Target, a peptidoglycan recognition family protein from Bacilli (possibly a single domain of it): MFEQRGYSTSSGNPRGVVIHDTGNENSTISSEVSYMKQNYSSTRVFVHTFIDNQQIINIADTKYMAEGAGPYANPYFVQFEMPHEYTAASFANQLGNAAYYTAYILKQNNLPVTKGTKDGGGTVWTHAMISNYLGGTDHEDPISYWSTAARKLFGTTYNINNFVELVQAYYNQM

Starting nanobody: QVQLVESGGGLVQAGGSLRLSCAASGSISLWLVTGWYRQAPGKQRELVAAIFHVGGPNYADSVKGRFTLSRDNAKNTVYLQMNSLKPEDTAVYYCNVITNEEYWGQGTQVTVSS

Folding the sequences together gives this model.
């Protein structure tokens, strides 16, 4: 279903991870997976993996690049989507699953845990950071989702620095 | 594996206090979430208080100012200090800890008489 193209890295392996949120209210992980599969022929958009509070669903082989974050990211990164969560437990479980998955991908590819940087280095990126630092796309996810959910459910802020720390914690246990 | 054991529940008159404890067994190197939920008969389980891996404790509106969540890392124990108890606080209280997996305690009954 999804077109299989190799990464543009010298190793042929991904050099990091890009994090998305789906942007839809009240959708399920299965409906988001179905939507992406059904619409790929017209949109040409897909990610490797969807992650909610209960499941990590891989829909495309991470040996090949995805098409979710524009031409300056797609050839280099494993990409996953976070459908929205609405309770303290489900949001926390989702972040744990996402951070664990990110750590797993990085460890499997012999990559360190580092935040993406304006010069293009680093292994952990949000779609928003791709847009703002690399270009070729104009999405700001998951900034609004993370900040809104963390404030509403836990009374705190949540951003990429917090997520990278969580990824590092799981990575160190592997 | 982590096992969570709640204690400290019981019967108390309105206006009284109870301190719930949740002892975690096993080695915990990362506490993603530490918290308490409660479930009254015929109602859905609801969040009472939680600490996320960033920030301080967060409380349901119905318990703000009366309940205090804390954690003793040396003892691997989470506490819920419940003051100014009301009959509406009557419920089974469940400890919740999230690490790389989610854990729940068996529950401890709190009954507040008028």
């Amino acid at each position: 279903m999804f077109e299989q193209r190799g990464y543009s890295t010298s190793s042929g392996n991904p050099r990091g991870v890009v994090i998305h949120d789906t942007g839809n209210e009240n959708s399920t992980i299965s409906s988001e997976v179905s939507y992406m599969k059904q619409n790929y022929s017209s949109t040409r958009v897909f990610v490797h993996t969807f992650i909610d509070n209960q499941q990590i669903i891989n829909i495309a082989d991470t040996k090949y690049m995805a098409e979710g974050a524009g031409p300056y990211a797609n050839p280099y990164f494993v990409q996953f989507e976070m459908p929205h969560e609405y309770t303290a437990a489900s949001f926390a479980n989702q972040l744990g699953n996402a951070a664990y998955y990110t750590a797993y991908i990085l460890k499997q590819n012999n990559l360190p845990v580092t935040k993406g940087t304006k010069d293009g280095g680093g292994t952990v990126w949000t779609h928003a950071m791709i847009s703002n630092y690399l270009g070729g796309t104009d999405h700001e996810d998951p900034i609004s989702y993370w900040s809104t959910a963390a404030r509403k459910l836990f009374g705190t802020t949540y951003n990429i620095n917090n997520f990278v720390e969580l990824v590092q914690a799981y990575y160190n246990q592997m | 594996q982590v096992q969570l054991v709640e204690s400290g529940g019981g019967l108390v008159q309105a206006g009284g206090s109870l301190r719930l404890s949740c002892a975690a067994s096993g080695s915990i190197s990362l506490w993603l979430v530490t918290g308490w939920y409660r479930q009254a008969p015929g109602k859905q389980r609801e969040l009472v208080a939680a600490i996320f891996h960033v920030g301080g404790p967060n409380y349901a509106d119905s318990v703000k100012g009366r309940f205090t969540l804390s954690r003793d890392n040396a003892k691997n124990t989470v506490y819920l200090q419940m003051n100014s108890l009301k009959p509406e606080d009557t419920a089974v209280y469940y400890c919740n800890v999230i690490t790389n997996e989610e854990y729940w305690g068996q529950g401890t009954q709190v009954t507040v008489s008028s």

The site combined helical residues, among them Phe91, Ala92, Leu95, Phe154, Asn162, Leu166 and Tyr170, with a loop running from Gly155 to Tyr158. Numbering is sequential along each chain, with no antibody scheme applied. All structures and outcomes here were computed, and no affinity was measured. Each variant was compared with the baseline, the best design up to that point, beginning with the starting nanobody.

## Variant 1: positions 32 and 99

Changing leucine 32 to proline in CDR1 and threonine 99 to serine in CDR3 gave a poorer predicted binder. Neither this variant nor the starting nanobody could be placed reliably on the target, so contacts offered no explanation. Both substitutions were dropped.

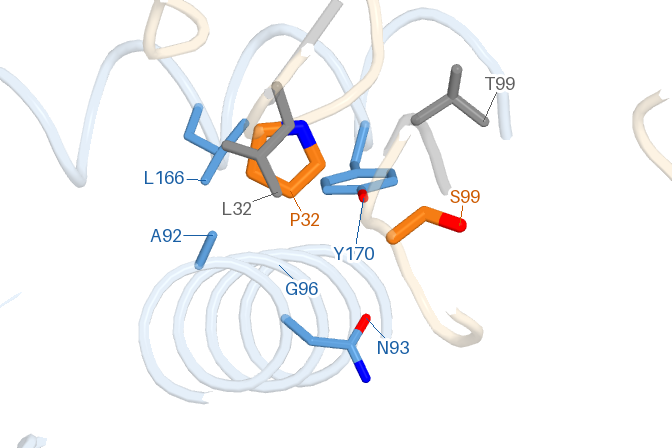
Substitutions Leu32 to proline and Thr99 to serine with target Ala92, Gly96 and Leu166 (old side chains gray, new ones orange, target residues blue). Only one of the repeated predictions is pictured each time, with dashes for its possible hydrogen bonds; the text goes by what most predictions agree on, which may be fewer bonds.

## Variant 2: position 52

Computed binding went up on changing phenylalanine 52 to leucine in CDR2. Where the binding mode had been uncertain, Leu52 now rested against the target's Phe154 and Tyr158. A smaller, more flexible hydrophobic side chain may have fitted these rings more easily. This became the baseline.

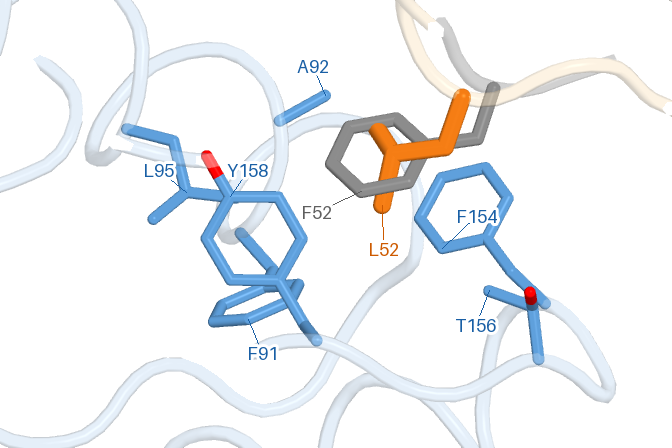
Substitution Phe52 to leucine with target Phe91, Leu95, Phe154 and Tyr158.

## Variant 3: position 58

With asparagine 58 changed to glycine in CDR2, the nanobody was predicted to bind far better. Asn58 had lain against the target's Gly155 and Thr156, hydrogen-bonding to the latter. Gly58 only grazed these and Phe154, and the binder's Val54 left target Asn162. Since the gain came despite lost contacts, the side chain had probably been obstructing the fit. Gly58 was carried forward.

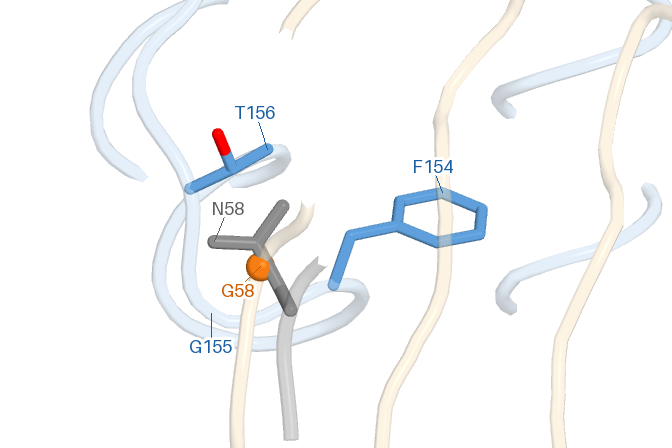
Substitution Asn58 to glycine with target Phe154, Gly155 and Thr156.

## Variant 4: positions 30 and 53

Changing leucine 30 to arginine in CDR1 and histidine 53 to arginine in CDR2 left predicted binding about the same. Leu30 had touched the target's Tyr170, whereas Arg30 found no lasting partner. His53 had hydrogen-bonded to target Tyr158 and contacted Asn162 and Leu166; Arg53 merely brushed Leu166, Ala169 and Gln173. New contacts from the binder's Leu32 and Val54 may have compensated. Neither substitution was kept.

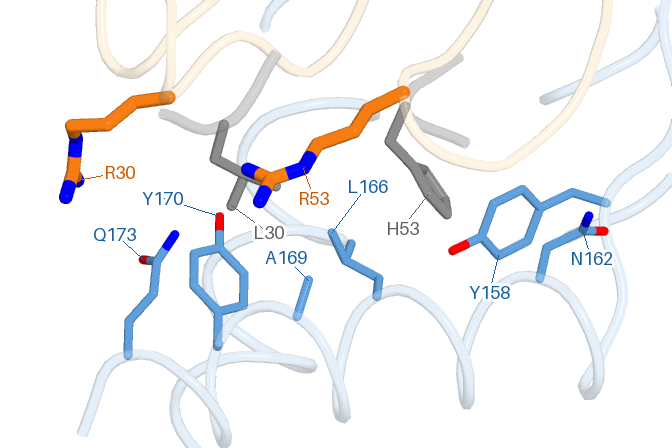
Substitutions Leu30 to arginine and His53 to arginine with target Tyr158, Asn162, Leu166 and Tyr170.

## Variant 5: position 100

The substitution of asparagine 100 to tyrosine in CDR3 made no appreciable difference to computed binding. Asn100 had lacked a consistent partner. Tyr100 hydrogen-bonded to the backbone of the target's Asn53 and lay against target Asn93, bonding to it through its own backbone. These additions brought no evident benefit, and the baseline stood.

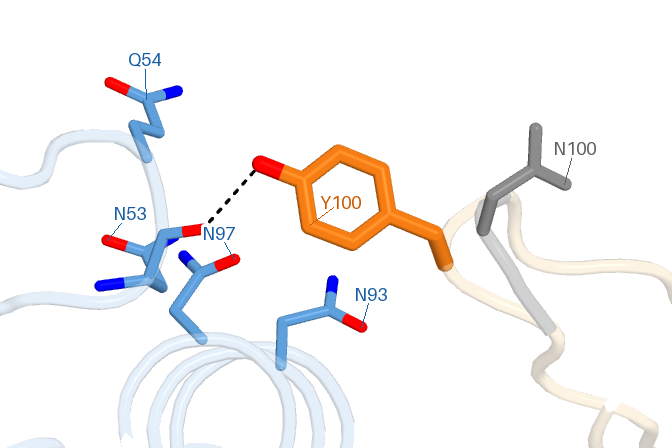
Substitution Asn100 to tyrosine with target Asn53 and Asn93.

## Variant 6: position 32

Changing leucine 32 to isoleucine was predicted to destabilize the complex. Leu32 had reached the target's Gly96 and Leu166. Ile32 met Ala92 instead, while the binder's Leu52 lost its contact with that alanine. Isoleucine branches closer to the backbone, so the difference probably lay in shape. Leucine stayed.

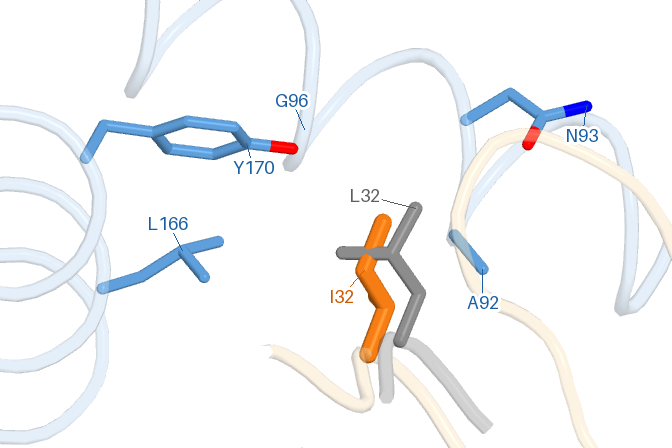
Substitution Leu32 to isoleucine with target Ala92, Gly96 and Leu166.

## Variant 7: position 50

The variant taking alanine 50 to valine in CDR2 was expected to be a much weaker binder. Both residues touched the target's Phe154, and the binder's Val54 even gained a contact with target Asn162. The contacts did not explain the loss, though valine's extra methyl groups may have crowded the ring. Alanine was retained.

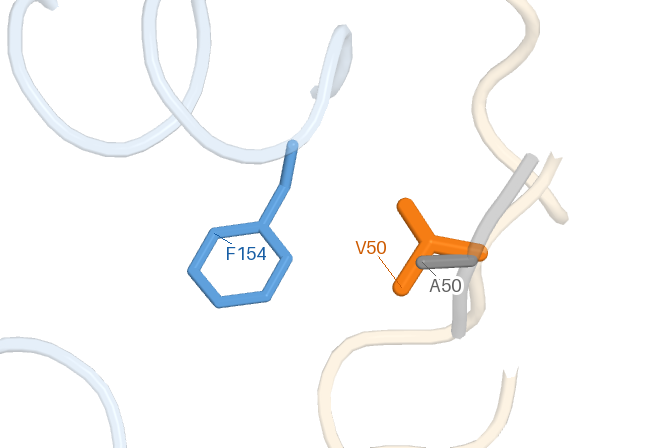
Substitution Ala50 to valine with target Phe154.

## Variant 8: position 30

Changing leucine 30 to arginine, this time alone, lowered computed binding. Arg30 still lay against the target's Tyr170, but the binder's Leu52 lost target Ala92 and its His53 lost target Asn162. The long, charged side chain may have unsettled neighbouring contacts, although variant 4 had tolerated it alongside Arg53. It was not adopted.

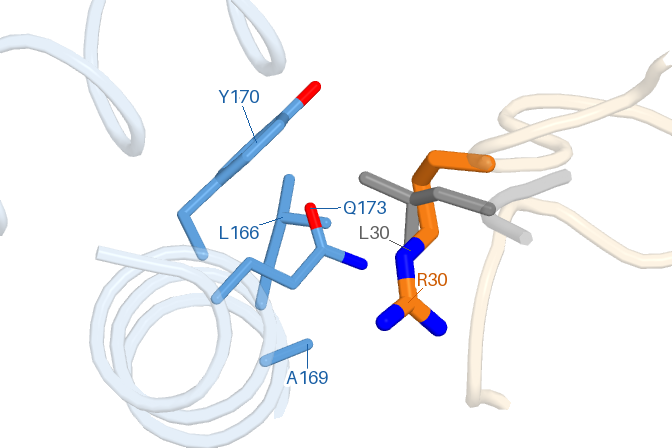
Substitution Leu30 to arginine with target Leu166, Ala169 and Tyr170.

## Variant 9: position 58

Taking glycine 58 to alanine produced a far poorer predicted binder. Gly58 had skimmed the target's Phe154, Gly155 and Thr156. Ala58 pressed on Phe154, while the binder's framework Leu47 lost that ring and its His53 lost target Asn162. Together with variant 3, this suggested that even a methyl group was too much here, or that the backbone needed glycine's flexibility. Glycine remained.

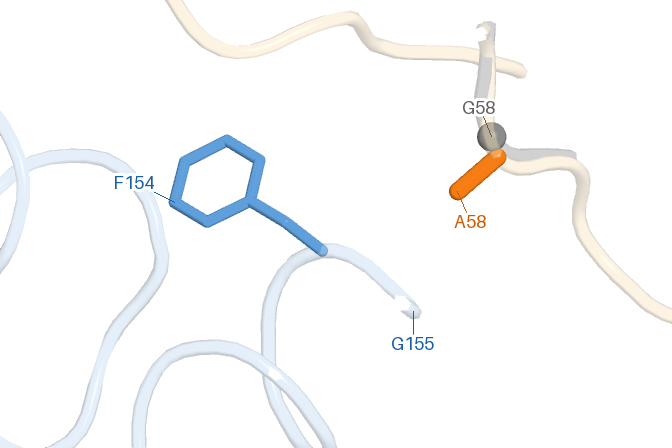
Substitution Gly58 to alanine with target Phe154 and Gly155, the old binder laid onto the new pose.

## Variant 10: positions 55 and 100

Changing glycine 55 to serine in CDR2 together with asparagine 100 to tyrosine was predicted to stabilize the complex. Gly55 had only grazed the target's Asn162, whereas Ser55 hydrogen-bonded to target Thr156 and the backbone of Thr157. Tyr100 scarcely reached target Asn93. The binder's Leu32, Leu52 and Val54 also gained contacts, with target Ala92, Phe91 and Asn162 respectively.

Because Tyr100 alone had been neutral in variant 5, the serine was the likelier cause, its small hydroxyl group suiting the polar loop. Both substitutions entered the baseline.

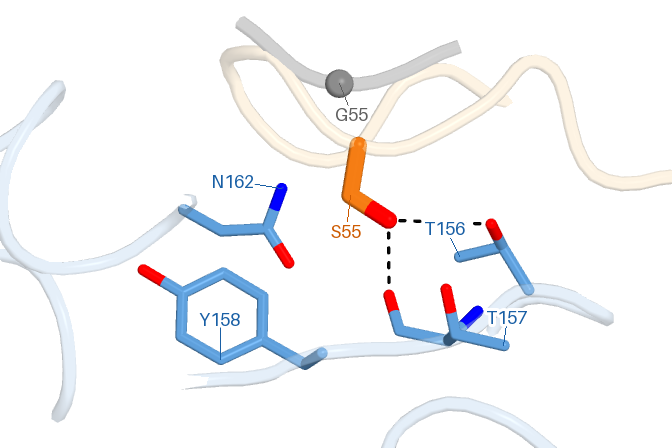
Substitution Gly55 to serine with target Thr156, Thr157 and Asn162.

## Variant 11: position 53

Computed binding fell sharply when histidine 53 was changed to arginine alone. Either residue contacted the target's Leu166, but the binder's Leu32 now lost that leucine, its Leu52 lost target Phe91, and its Ser55 no longer bonded to target Thr156. Arginine seemed to disturb its neighbours, an effect that depended on context, given variant 4. His53 stayed.

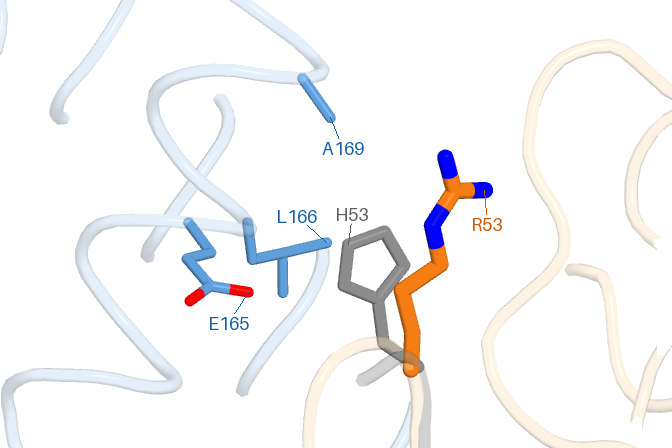
Substitution His53 to arginine with target Glu165, Leu166 and Ala169.

## Variant 12: positions 53 and 56

Pairing histidine 53 to arginine with glycine 56 to threonine in CDR2 gave a design predicted to bind far worse. Arg53 remained on the target's Leu166, and Thr56 kept glycine's backbone hydrogen bond to target Thr156 while adding a side-chain one. However, the binder's Leu30, Leu32 and Leu52 lost target Tyr170, Leu166 and Phe91 respectively. Arg53 alone had been similarly costly, so threonine provided no evident rescue. Both were discarded.

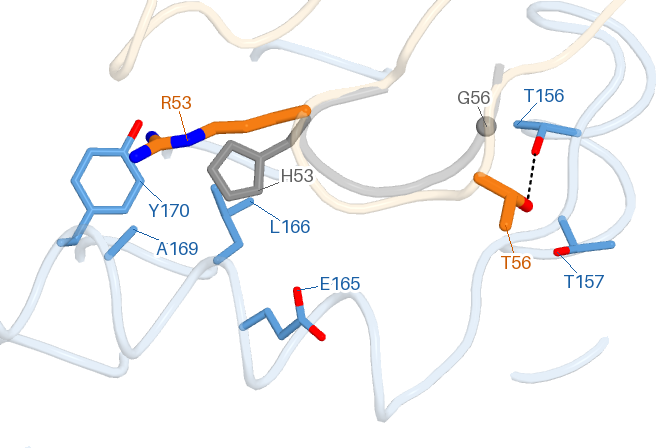
Substitutions His53 to arginine and Gly56 to threonine with target Thr156, Thr157 and Leu166.

## Variant 13: position 101

Predicted binding held steady on changing glutamate 101 to asparagine in CDR3. Neither residue engaged the target consistently, which was probably why removing the charge mattered so little. The baseline was unchanged.

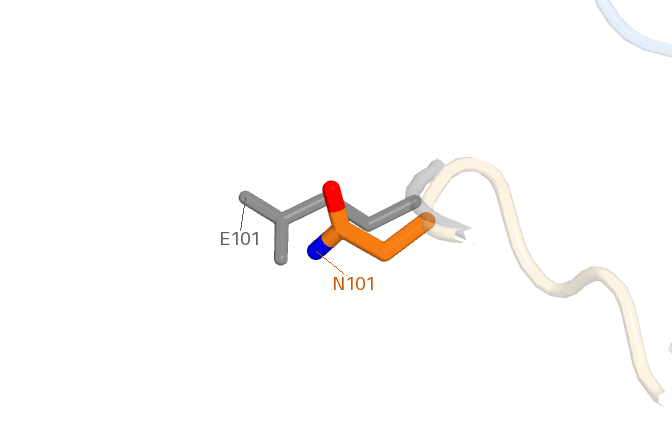
Substitution Glu101 to asparagine, with no target residue close enough to be drawn.

## Variant 14: position 102

Changing glutamate 102 to tyrosine in CDR3 was predicted to destabilize the complex substantially. Glu102 had just reached the target's Ala89, and Tyr102 settled against it. The binder's Tyr100 also gained hydrogen bonds to target Tyr170 and the backbone of Gly96. The added contacts did not account for the decline, and glutamate was kept.

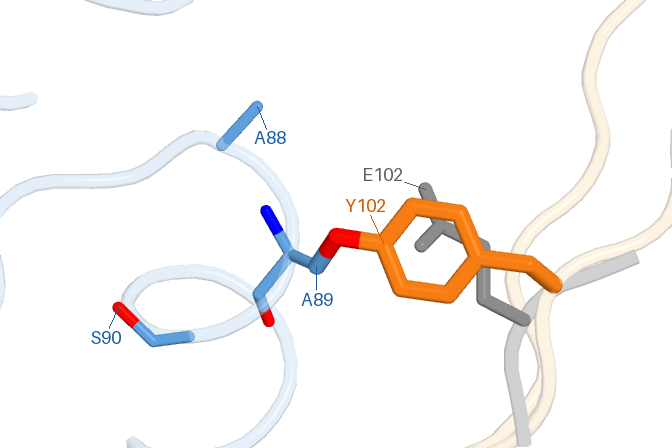
Substitution Glu102 to tyrosine with target Ala88, Ala89 and Ser90.

## Variant 15: position 29

With serine 29 changed to arginine in CDR1, the design was expected to bind about as well as before. Ser29 had brushed the target's Gln173, and Arg29 hydrogen-bonded to it through the backbone. Such a bond needs no particular side chain, so arginine itself apparently offered little. It was not carried forward.

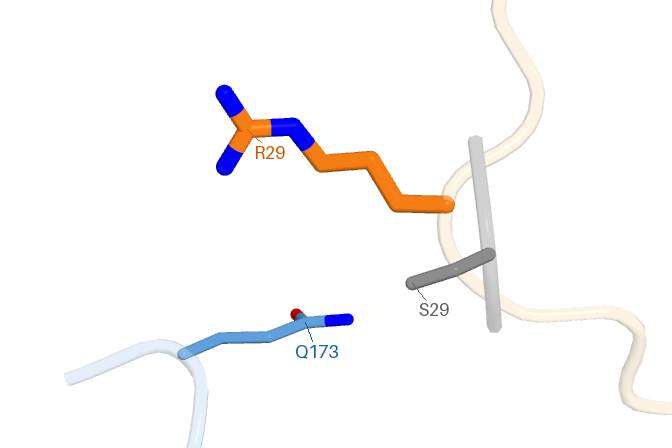
Substitution Ser29 to arginine with target Gln173.

## Variant 16: position 32

Changing leucine 32 to tryptophan had little net effect on computed binding. Leu32 had contacted the target's Ala92, Gly96 and Leu166, whereas Trp32 held no stable contact. Other binder residues perhaps compensated: Trp31 reached target Ala169, Val33 met target Ala92, and His53 bonded to that alanine's backbone. The large ring was tolerated with a rearranged interface, but Leu32 remained.

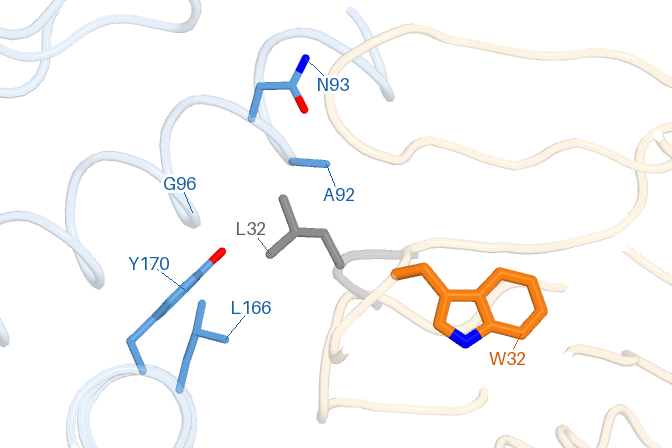
Substitution Leu32 to tryptophan with target Ala92, Gly96 and Leu166.

## Variant 17: positions 53 and 54

Combining histidine 53 to arginine with valine 54 to serine in CDR2 left predicted binding roughly level. Arg53 again lay on the target's Leu166. Ser54 preserved valine's contacts with target Asn162 and Glu165 and added hydrogen bonds to Asn162. Comparison with variant 11 indicated that serine offset the arginine's large penalty, plausibly through those bonds. Ser54 was never tried with His53, and neither substitution was kept.

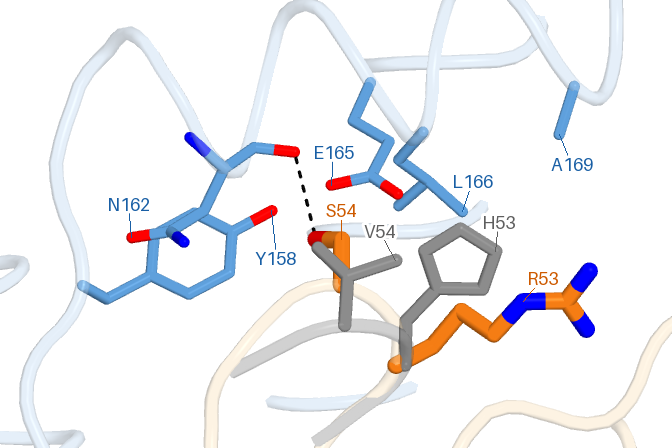
Substitutions His53 to arginine and Val54 to serine with target Asn162, Glu165 and Leu166.

## Variant 18: position 52

The change of leucine 52 to tryptophan yielded a much poorer predicted binder. Trp52 retained leucine's contacts with the target's Phe91, Ala92, Leu95, Phe154 and Tyr158 and added Thr156. Yet the binder's Ser55 and Gly56 lost their hydrogen bonds to the target loop. As with the original phenylalanine, an aromatic ring was probably too bulky for this pocket. Leucine was retained.

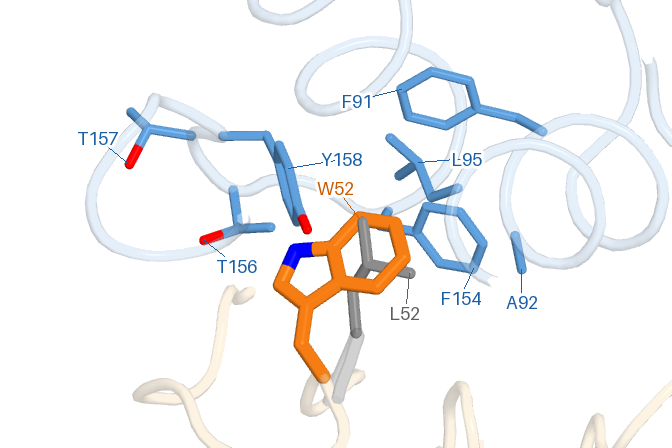
Substitution Leu52 to tryptophan with target Phe91, Leu95, Phe154, Thr156 and Tyr158.

## The final design

The best design was variant 10, carrying Leu52, Ser55, Gly58 and Tyr100. It had a confidently modelled interface and was predicted to bind far better than the starting nanobody.

Final sequence: QVQLVESGGGLVQAGGSLRLSCAASGSISLWLVTGWYRQAPGKQRELVAAILHVSGPGYADSVKGRFTLSRDNAKNTVYLQMNSLKPEDTAVYYCNVITYEEYWGQGTQVTVSS

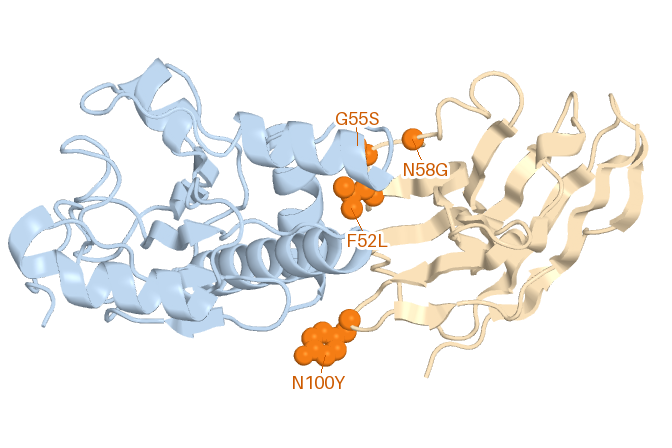
The final complex, with the target pale blue, the binder pale orange and side chains that differ from the start as orange spheres.

## What the predictions favored

CDR2 carried the core of the interface. The predictions favored leucine at binder position 52, in the pocket formed by the target's Phe91, Ala92, Leu95, Phe154 and Tyr158. Beside target Phe154, which the binder's Val33 and Leu47 also touched, they favored minimal bulk: alanine at 50 and glycine at 58. The target's Thr156 and Thr157 suited small hydrogen-bonding partners, supplied by Ser55 and the backbone of Gly56.

Along the helices, the binder's Leu30 covered target Tyr170, its Leu32 and His53 met target Leu166, and its Ile98 touched target Ala89. Position 54 accepted valine or, beside Arg53, serine, while the substitutions at 29, 100 and 101 mattered little alone.

The predictions argued against aromatic rings at 52, side chains at 58, valine at 50, isoleucine at 32, tyrosine at 102, and a lone arginine at 30 or 53. Overall, they favored compact residues that left neighbouring contacts intact, and extra contacts alone were no assurance of stronger computed binding.